A phenylalanine sits on a helix at one end of this binding site, where it and a neighbouring leucine form a hydrophobic patch on an otherwise largely acidic surface. The target is a transglycosylase SLT domain-containing protein from Marinobacter, possibly just one domain of it, and the binder is a nanobody. All structures and binding outcomes here come from computation, and none has been measured.

Target sequence: MLDSGLARPDPYVIRDGSTIYRPESFLEASEILSELLADGRDDDKLKRIDVGMMQVNLFWHGQRVEELDELLIPAINIMVGSQILAKALASKARSLEERVGRYHSWTPKLAKPYGSSVIQISCGIGWQHEVCGGQVQ

Starting nanobody: EVQLVESGGGVVQPGGSLRLSCAASGSISSFKGVAWYRQAPGKQRELVALIFLRSYRISADSVKGRFTISRVNAKDTVYLQMNSLRPEDTALYYCYMQRRVRGSYERYWGQGTLVTVSS

Folding the sequences together gives this model.
Amino acid sequence: MLDSGLARPDPYVIRDGSTIYRPESFLEASEILSELLADGRDDDKLKRIDVGMMQVNLFWHGQRVEELDELLIPAINIMVGSQILAKALASKARSLEERVGRYHSWTPKLAKPYGSSVIQISCGIGWQHEVCGGQVQ
Amino acid sequence: EVQLVESGGGVVQPGGSLRLSCAASGSISSFKGVAWYRQAPGKQRELVALIFLRSYRISADSVKGRFTISRVNAKDTVYLQMNSLRPEDTALYYCYMQRRVRGSYERYWGQGTLVTVSS
């Protein structure tokens, strides 16, 4: 009975550029991804496609798996996405916002707003970190 | 083109077991997803169990611990071992396989095999 404003995990989201698919099952997700990839795997197509809970990009990170379809598997998606995030957080940018945003883009103008949004949402759903003002109940 | 033929359905008492087989008319080694679905009268078709790629598996909560999907590529066959059957497992059971080939996406369904669990 949660209202529609609460964030929920969506393990099967597929983005193709500006189009977002929200399949209700793993097999539906696999069908969508298969159709998107059916006419080839050129670089421009792969750059548009982000897969799963961590929204792993097929072009930039597809080499982390033996088959691109593996990124639909939630445990693999989270493992790969966590590796990408760890690299972004270990980067030389000084602000947490920019380091978090480097998951999305290493261009500071794009990274900072993205990271700020992620942190704001995280604080709002109860993440306990000093960047949120050190709230502990 | 691949044809899928299910077999092994029948009438069984609650608590009994059945093993469903899905024989393919060609090699199944290229299929990325293999699954069993079921459709009870008046209900929508639902996923029962799935193998995706090498070893990723999903089962419906209602059958976990009771049903096991397996695939044997050397026999071009997928199986569903059904144990501890209940009346609510009564349904038409369908085999499903999917693959991506160059220039197309292929999905194959069997015609179904009926499982009736009655006391």

Residues are numbered sequentially along each chain, not by an antibody scheme. The nanobody's CDR2 covers the target's Phe26 and reaches toward Asp69 and Ile73, while CDR3 lies along the helix from Leu27 to Ala38. Each step mutates the template, meaning the best design so far.

## Step 1: Position 107

We mutate arginine 107 to leucine in CDR3, where the arginine rests against the target's Glu31 and forms a salt bridge with it. The mutation is predicted to be damaging, and the template stays. The variant cannot be placed reliably, but a plausible cause is that leucine offers no charge to an acidic neighbour.

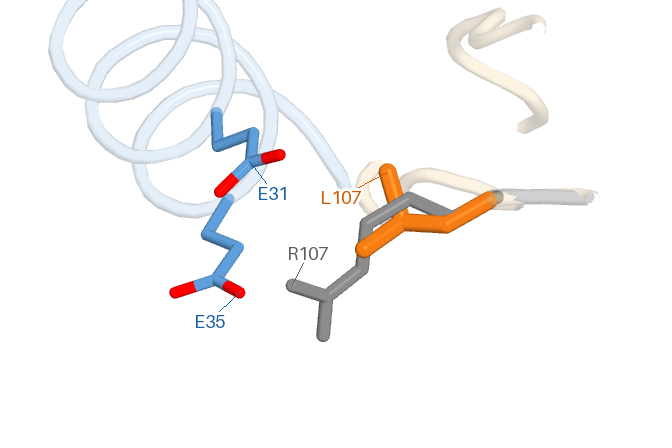
Arginine 107 to leucine, laid onto the template's pose near Glu31 and Glu35, with the old side chain gray, the new one orange and target residues blue. The close-ups each come from a single predicted structure, whose polar contacts are dashed; some don't hold up in repeat predictions, and the text doesn't count them.

## Step 2: Positions 98 and 104

Two CDR3 mutations come together: glutamine 98 to tyrosine and serine 104 to aspartate. The glutamine hydrogen-bonds to the target's Ser30, and the serine only grazes Ala38.

Predicted binding is stronger, and both enter the template. Tyr98 keeps the hydrogen bond and adds packing against Leu27 and Ser30, while Asp104 remains peripheral. The ring may fill space that glutamine leaves open, though its effect is not isolated. The nanobody's Arg107 loses its salt bridge, so that pairing appears dispensable here.

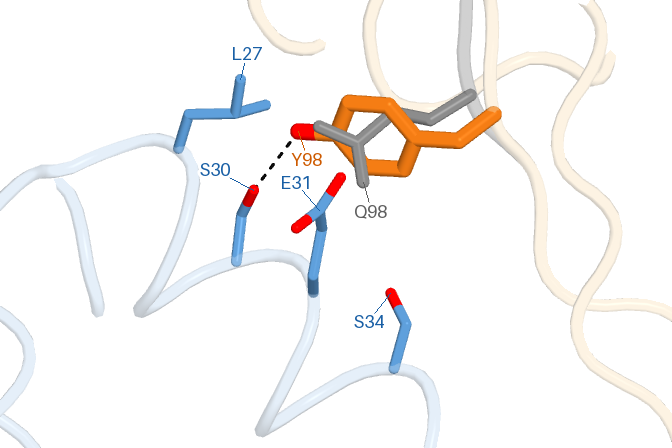
Glutamine 98 to tyrosine, with the target's Leu27, Ser30, Glu31 and Ser34.

## Step 3: Positions 56, 58 and 107

This step mutates tyrosine 56 to phenylalanine, isoleucine 58 to arginine and arginine 107 to lysine. Both CDR2 residues lie against the target's Phe26, with Tyr56 also reaching Ile73, while Arg107 now just brushes Glu31.

The trio is predicted to be highly damaging and is dropped. No dependable binding geometry emerges, so we cannot tell whether the missing hydroxyl, the charge beside Phe26 or the lysine is responsible.

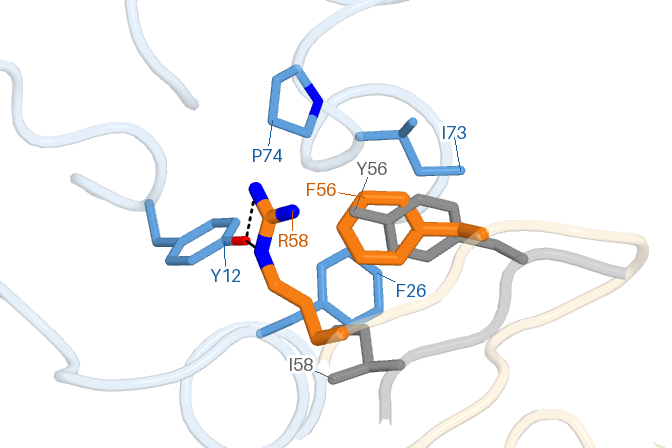
Tyrosine 56 to phenylalanine and isoleucine 58 to arginine, with the target's Tyr12, Phe26, Ile73 and Pro74.

## Step 4: Positions 50 and 53

In CDR2 we mutate leucine 50 to isoleucine and leucine 53 to valine. Leu50 sits on the target's Phe26 and Leu27, and Leu53 on Asp69 and Glu70.

Predicted binding is much weaker, leaving the template unchanged, and the complex is uncertain. Both replacements stay hydrophobic but branch closer to the backbone, which suggests that shape matters at one or both positions.

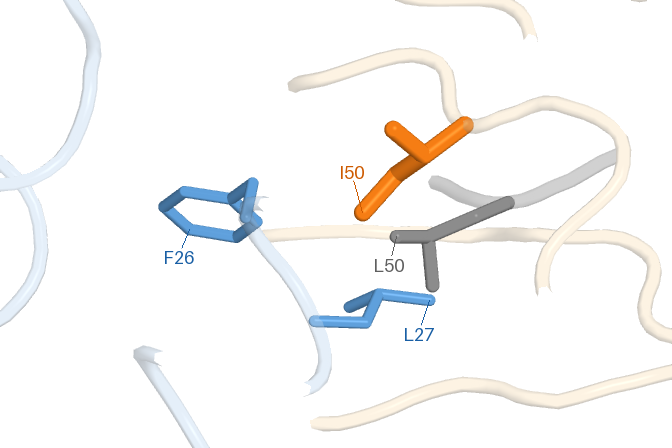
Leucine 50 to isoleucine, with the target's Phe26 and Leu27.

## Step 5: Positions 53 and 98

Here we mutate leucine 53 to serine and tyrosine 98 to glutamine. The leucine leans on the target's Asp69 and Glu70, while the tyrosine covers Leu27 and Ser30 and hydrogen-bonds to the latter.

The pair is predicted to be severely damaging and is discarded, with no trustworthy pose to inspect. Both mutations shrink a side chain, so lost packing on two parts of the site is a reasonable explanation.

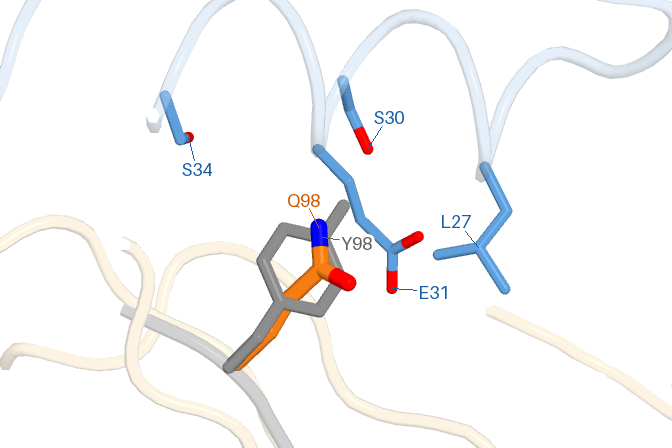
Tyrosine 98 to glutamine, laid onto the template's pose beside the target's Leu27, Ser30, Glu31 and Ser34.

## Step 6: Positions 52 and 53

Next come phenylalanine 52 to arginine and leucine 53 to aspartate. Phe52 spans the target's Phe26, Ser30, Asp69 and Ile73, and Leu53 adjoins Asp69 and Glu70.

Predicted binding is far weaker, so we keep the template. The model finds no convincing arrangement for this variant. Arginine would bring charge into a partly hydrophobic spot, and aspartate would face two like charges. Either could be costly.

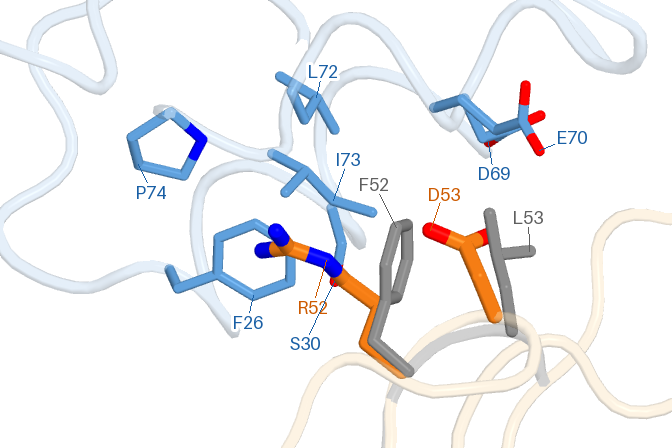
Phenylalanine 52 to arginine and leucine 53 to aspartate, laid onto the template's pose near the target's Phe26, Ser30, Asp69, Glu70 and Ile73.

## Step 7: Positions 55 and 100

We mutate serine 55 to aspartate and arginine 100 to serine. Ser55 in CDR2 has no stable partner. Arg100 in CDR3 hydrogen-bonds to the target's Ser34, lies across Ser34, Leu37 and Ala38, and forms a salt bridge with Asp69, but it also approaches the positive Arg41.

The combination is predicted to be advantageous and becomes the template. Ser100 hydrogen-bonds to the backbone of Ser34 and Ala38, while Asp55 makes no lasting contact. Relief of repulsion is a doubtful explanation, because the nanobody's Lys32 now approaches Arg41 instead. The contacts do not settle which mutation helps.

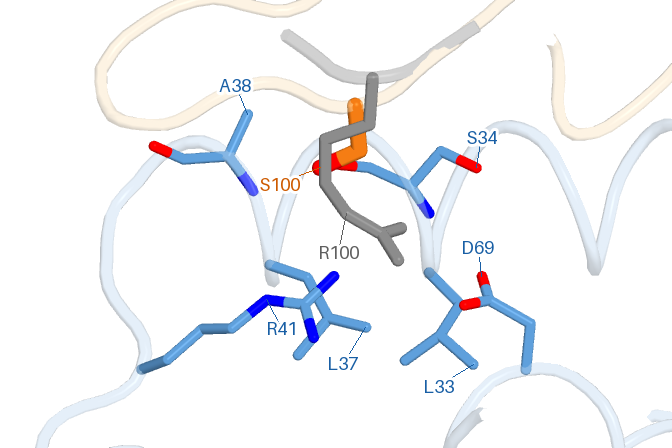
Arginine 100 to serine, with the target's Ser34, Leu37, Ala38, Arg41 and Asp69.

## Step 8: Position 105

The mutation is tyrosine 105 to phenylalanine, at a CDR3 position that rests on the target's Glu31, Ser34 and Glu35. Predicted binding is stronger, and Phe105 is carried forward.

The ring keeps the same neighbours, and the nanobody's Arg107 regains its salt bridge to Glu31. The tyrosine hydroxyl has no modelled hydrogen bond to the target, so removing it may spare the cost of shedding water from an unpaired polar group.

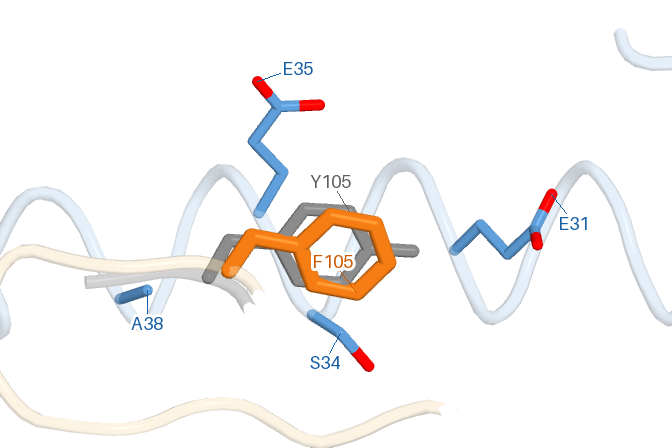
Tyrosine 105 to phenylalanine, with the target's Glu31, Ser34, Glu35 and Ala38.

## Step 9: Positions 56 and 103

This step pairs tyrosine 56 to tryptophan with glycine 103 to serine. Tyr56 contacts the target's Phe26 and Ile73, and Gly103 in CDR3 makes a backbone-to-backbone hydrogen bond with Ala38.

Together they are predicted to be damaging, and neither is kept. Trp56 extends its reach to Pro74, but Ser103 loses the hydrogen bond and scarcely meets Ala38. Glycine may allow a loop conformation that serine disfavors, although the larger ring could also be at fault.

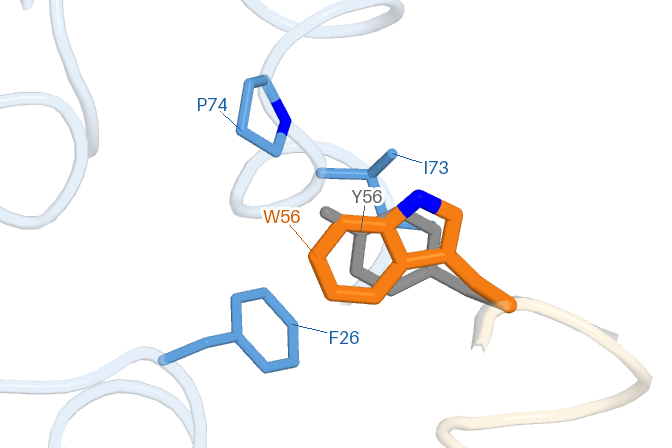
Tyrosine 56 to tryptophan, with the target's Phe26, Ile73 and Pro74.

## Step 10: Position 96

We mutate tyrosine 96 to arginine at the base of CDR3, where the tyrosine both lies against the target's Glu31 and hydrogen-bonds to it. Predicted binding is much weaker, and Tyr96 stays.

The variant has no reliable placement. Although arginine complements glutamate in charge, this position probably needs the flat ring and the precisely placed hydroxyl.

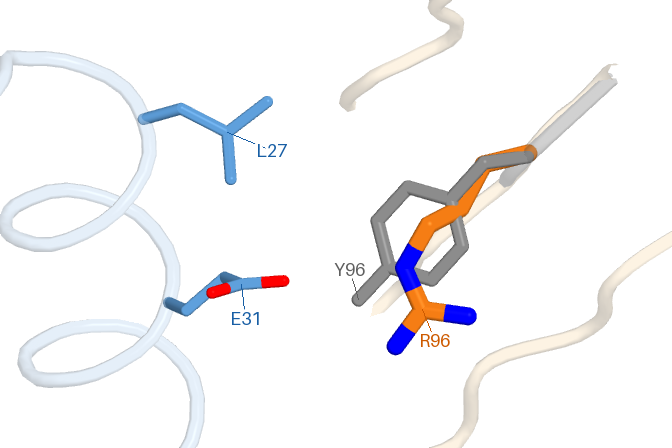
Tyrosine 96 to arginine, laid onto the template's pose beside the target's Leu27 and Glu31.

## Step 11: Position 58

Now we mutate isoleucine 58 to glutamate, replacing a CDR2 side chain that touches the target's Phe26. The mutation is predicted to be tolerated, with about the same outcome, so the template keeps isoleucine.

Glu58 still meets Phe26 and adds a hydrogen bond to the target's Tyr12. The position probably lies at the rim of the patch, where carbon atoms can pack while a charged tip stays exposed.

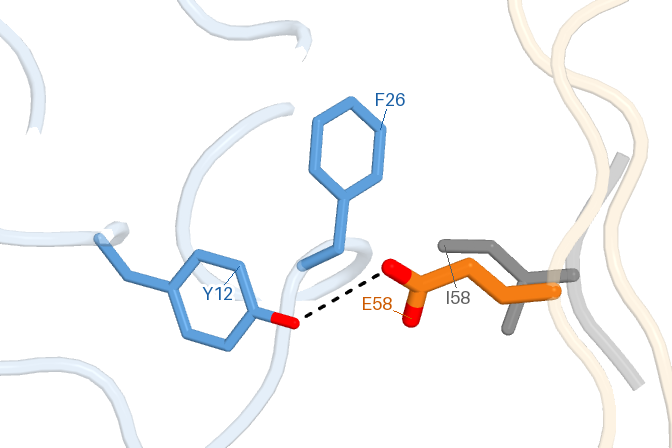
Isoleucine 58 to glutamate, with the target's Tyr12 and Phe26.

## Step 12: Positions 56, 98 and 105

Three rings change: tyrosine 56 to histidine, tyrosine 98 to proline and phenylalanine 105 to tyrosine. Tyr56 covers the target's Phe26 and Ile73. Tyr98 contacts Ser30 and Glu31, hydrogen-bonding to the serine, and Phe105 lies along Glu31, Ser34 and Glu35.

This set is predicted to be very damaging and is rejected, its pose unresolved. Proline removes the hydrogen-bonding side chain and may distort CDR3, but the other mutations could contribute, especially as one reverses step 8.

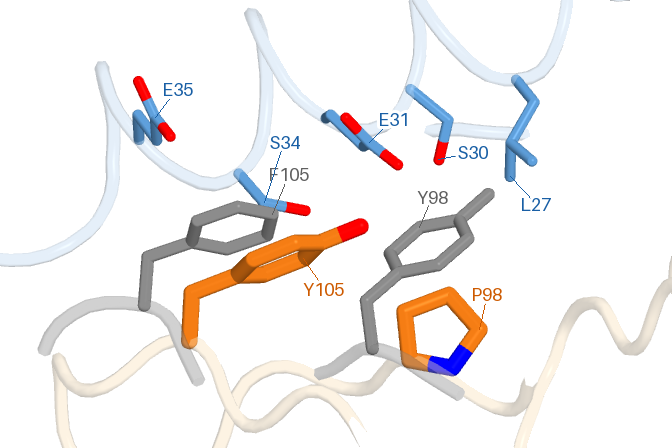
Phenylalanine 105 to tyrosine and tyrosine 98 to proline, with the target's Leu27, Ser30, Glu31, Ser34 and Glu35.

## Step 13: Positions 33, 58 and 100

We mutate glycine 33 to alanine, isoleucine 58 to glutamate and serine 100 to arginine. Gly33 in CDR1 has no consistent contact, Ile58 touches the target's Phe26, and Ser100 hydrogen-bonds to the backbone of Ser34.

Predicted binding is stronger, and all three join the template. Ala33 lightly touches the target's Leu27, and Glu58 stays on Phe26. Arg100 recovers its earlier contacts, including the Asp69 salt bridge, and again lies near Arg41. The nanobody's Lys32 moves away from Arg41 and switches its salt bridge from Asp69 to Glu67, while Arg107 loses its bridge to Glu31.

No single mutation can take the credit. Since gains accompany both the removal and the return of Arg100, its value may depend on the surrounding residues.

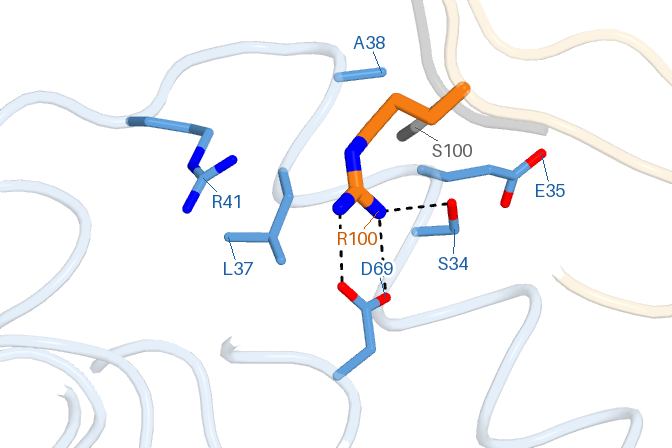
Serine 100 to arginine, with the target's Ser34, Leu37, Ala38, Arg41 and Asp69.

## Step 14: Positions 54 and 105

The mutations are arginine 54 to lysine and phenylalanine 105 to tyrosine. Arg54 in CDR2 skims the target's Glu66, while Phe105 rests on Glu31, Ser34 and Glu35.

Predicted binding is far weaker, and the template holds. Lys54 has no steady partner, and Tyr105 keeps the same neighbours. The direction agrees with step 8, but these small contact changes do not explain the size of the loss.

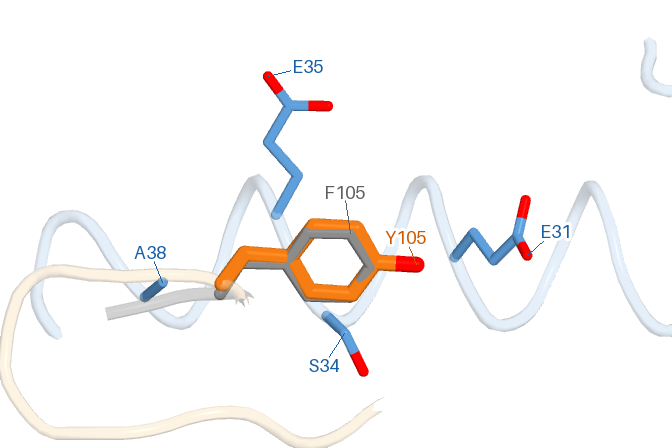
Phenylalanine 105 to tyrosine, with the target's Glu31, Ser34, Glu35 and Ala38.

## Step 15: Position 50

We mutate leucine 50 to aspartate, where the leucine sits on the target's Phe26 and Leu27. This is predicted to be highly damaging, so Leu50 remains.

Asp50 retains only the Leu27 contact. The nanobody's Phe52 and Tyr98 also stop packing against Ser30, and Leu53 leaves Asp69. A few new contacts appear elsewhere, but a charge on the hydrophobic patch probably unsettles the interface around it.

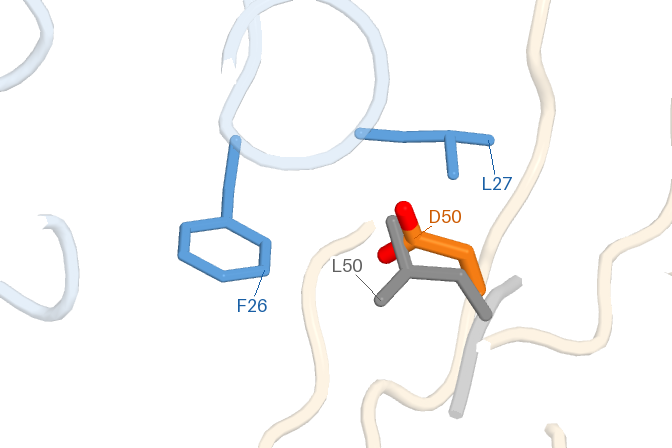
Leucine 50 to aspartate, with the target's Phe26 and Leu27.

## Step 16: Positions 52, 96 and 100

This step mutates phenylalanine 52 to methionine, tyrosine 96 to histidine and arginine 100 to histidine. Phe52 spans the target's Phe26, Ser30, Asp69 and Ile73. Tyr96 touches Leu27 and hydrogen-bonds to Glu31, while Arg100 engages Ser34, Leu37, Ala38 and Asp69.

Predicted binding is much weaker, and none is retained. Met52 trades Ser30 and Asp69 for Pro74, His96 keeps only Leu27, and His100 keeps only Ser34. The loss may be cumulative, since each replacement reaches fewer of its original partners.

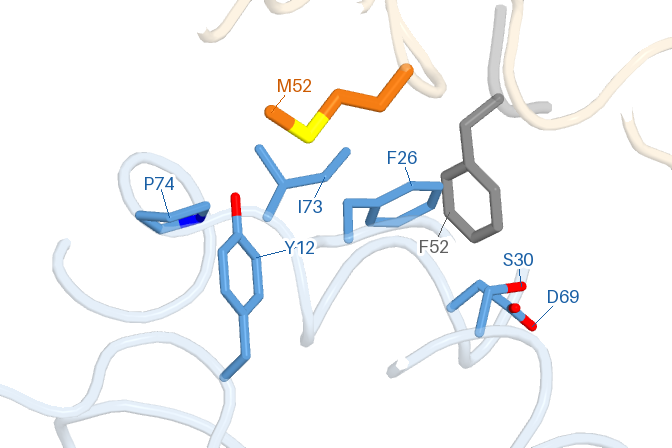
Phenylalanine 52 to methionine, with the target's Phe26, Ser30, Asp69, Ile73 and Pro74.

## Step 17: Positions 98 and 105

We mutate tyrosine 98 to arginine and phenylalanine 105 to asparagine. Tyr98 now covers the target's Leu27, Ser30, Glu31 and Ser34, hydrogen-bonding to both the side chain and backbone of Ser30. Phe105 lies along Glu31, Ser34 and Glu35.

The pair is predicted to be severely damaging and is dropped. Arg98 forms salt bridges with Glu31 and Asp69, and Asn105 hydrogen-bonds to Ser34, yet much of the packing along the helix disappears. The new polar contacts apparently cannot replace the two rings.

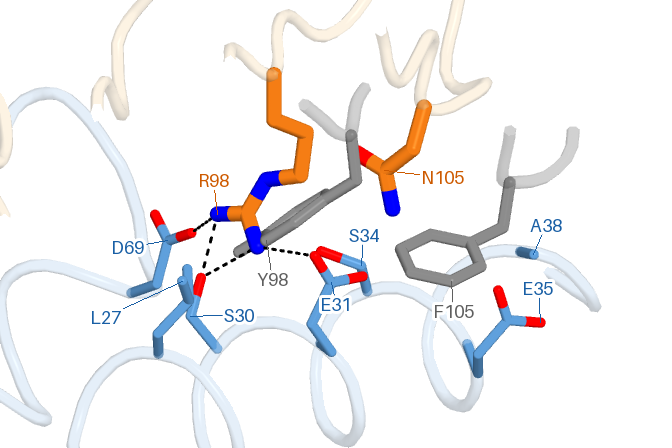
Tyrosine 98 to arginine and phenylalanine 105 to asparagine, with the target's Leu27, Ser30, Glu31, Ser34, Glu35 and Asp69.

## The resulting design

The best design comes from step 13 and differs from the start by Ala33, Asp55, Glu58, Tyr98, Asp104 and Phe105. Its predicted binding is much stronger than the starting nanobody's, although confidence in the modelled interface is only moderate.

Final nanobody: EVQLVESGGGVVQPGGSLRLSCAASGSISSFKAVAWYRQAPGKQRELVALIFLRDYRESADSVKGRFTISRVNAKDTVYLQMNSLRPEDTALYYCYMYRRVRGDFERYWGQGTLVTVSS

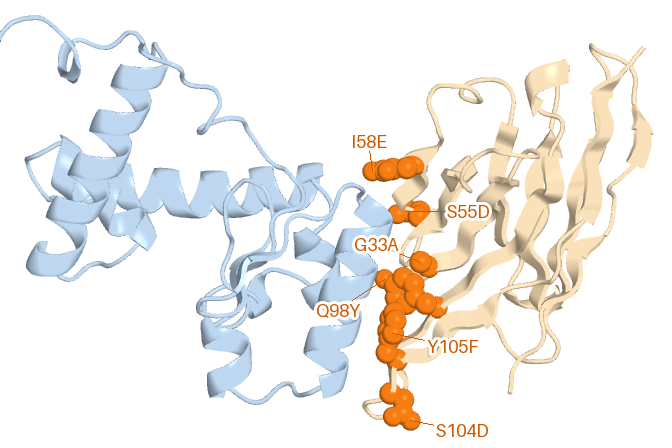
The whole final complex, with the target pale blue, the nanobody pale orange and side chains that differ from the start as orange spheres.

## What this target wants

The predictions favor hydrophobic cover over the target's Phe26, Leu27 and Ile73, supplied by the nanobody's Leu50, Phe52 and Tyr56, with Leu53 alongside on Asp69 and Glu70. Along the target's helix they favor aromatic residues: Tyr96 hydrogen-bonding to Glu31, Tyr98 hydrogen-bonding to Ser30, and phenylalanine over tyrosine at 105. The evidence is most direct at nanobody positions 50, 96 and 105, each of which is tested alone.

Charge fits best at the edges. The nanobody's Lys32, Arg100 and Arg107 pair with the target's Glu67, Asp69 and Glu35 in the final model, although such pairings shift between designs. Position 58 accepts glutamate, and improved designs carry either serine or arginine at 100.

The predictions argue against aspartate at nanobody position 50, leucine at 107 and, less directly, giving up Gly103 and its backbone hydrogen bond. Above all, they discourage trading well-packed rings for charged side chains simply because the target is acidic.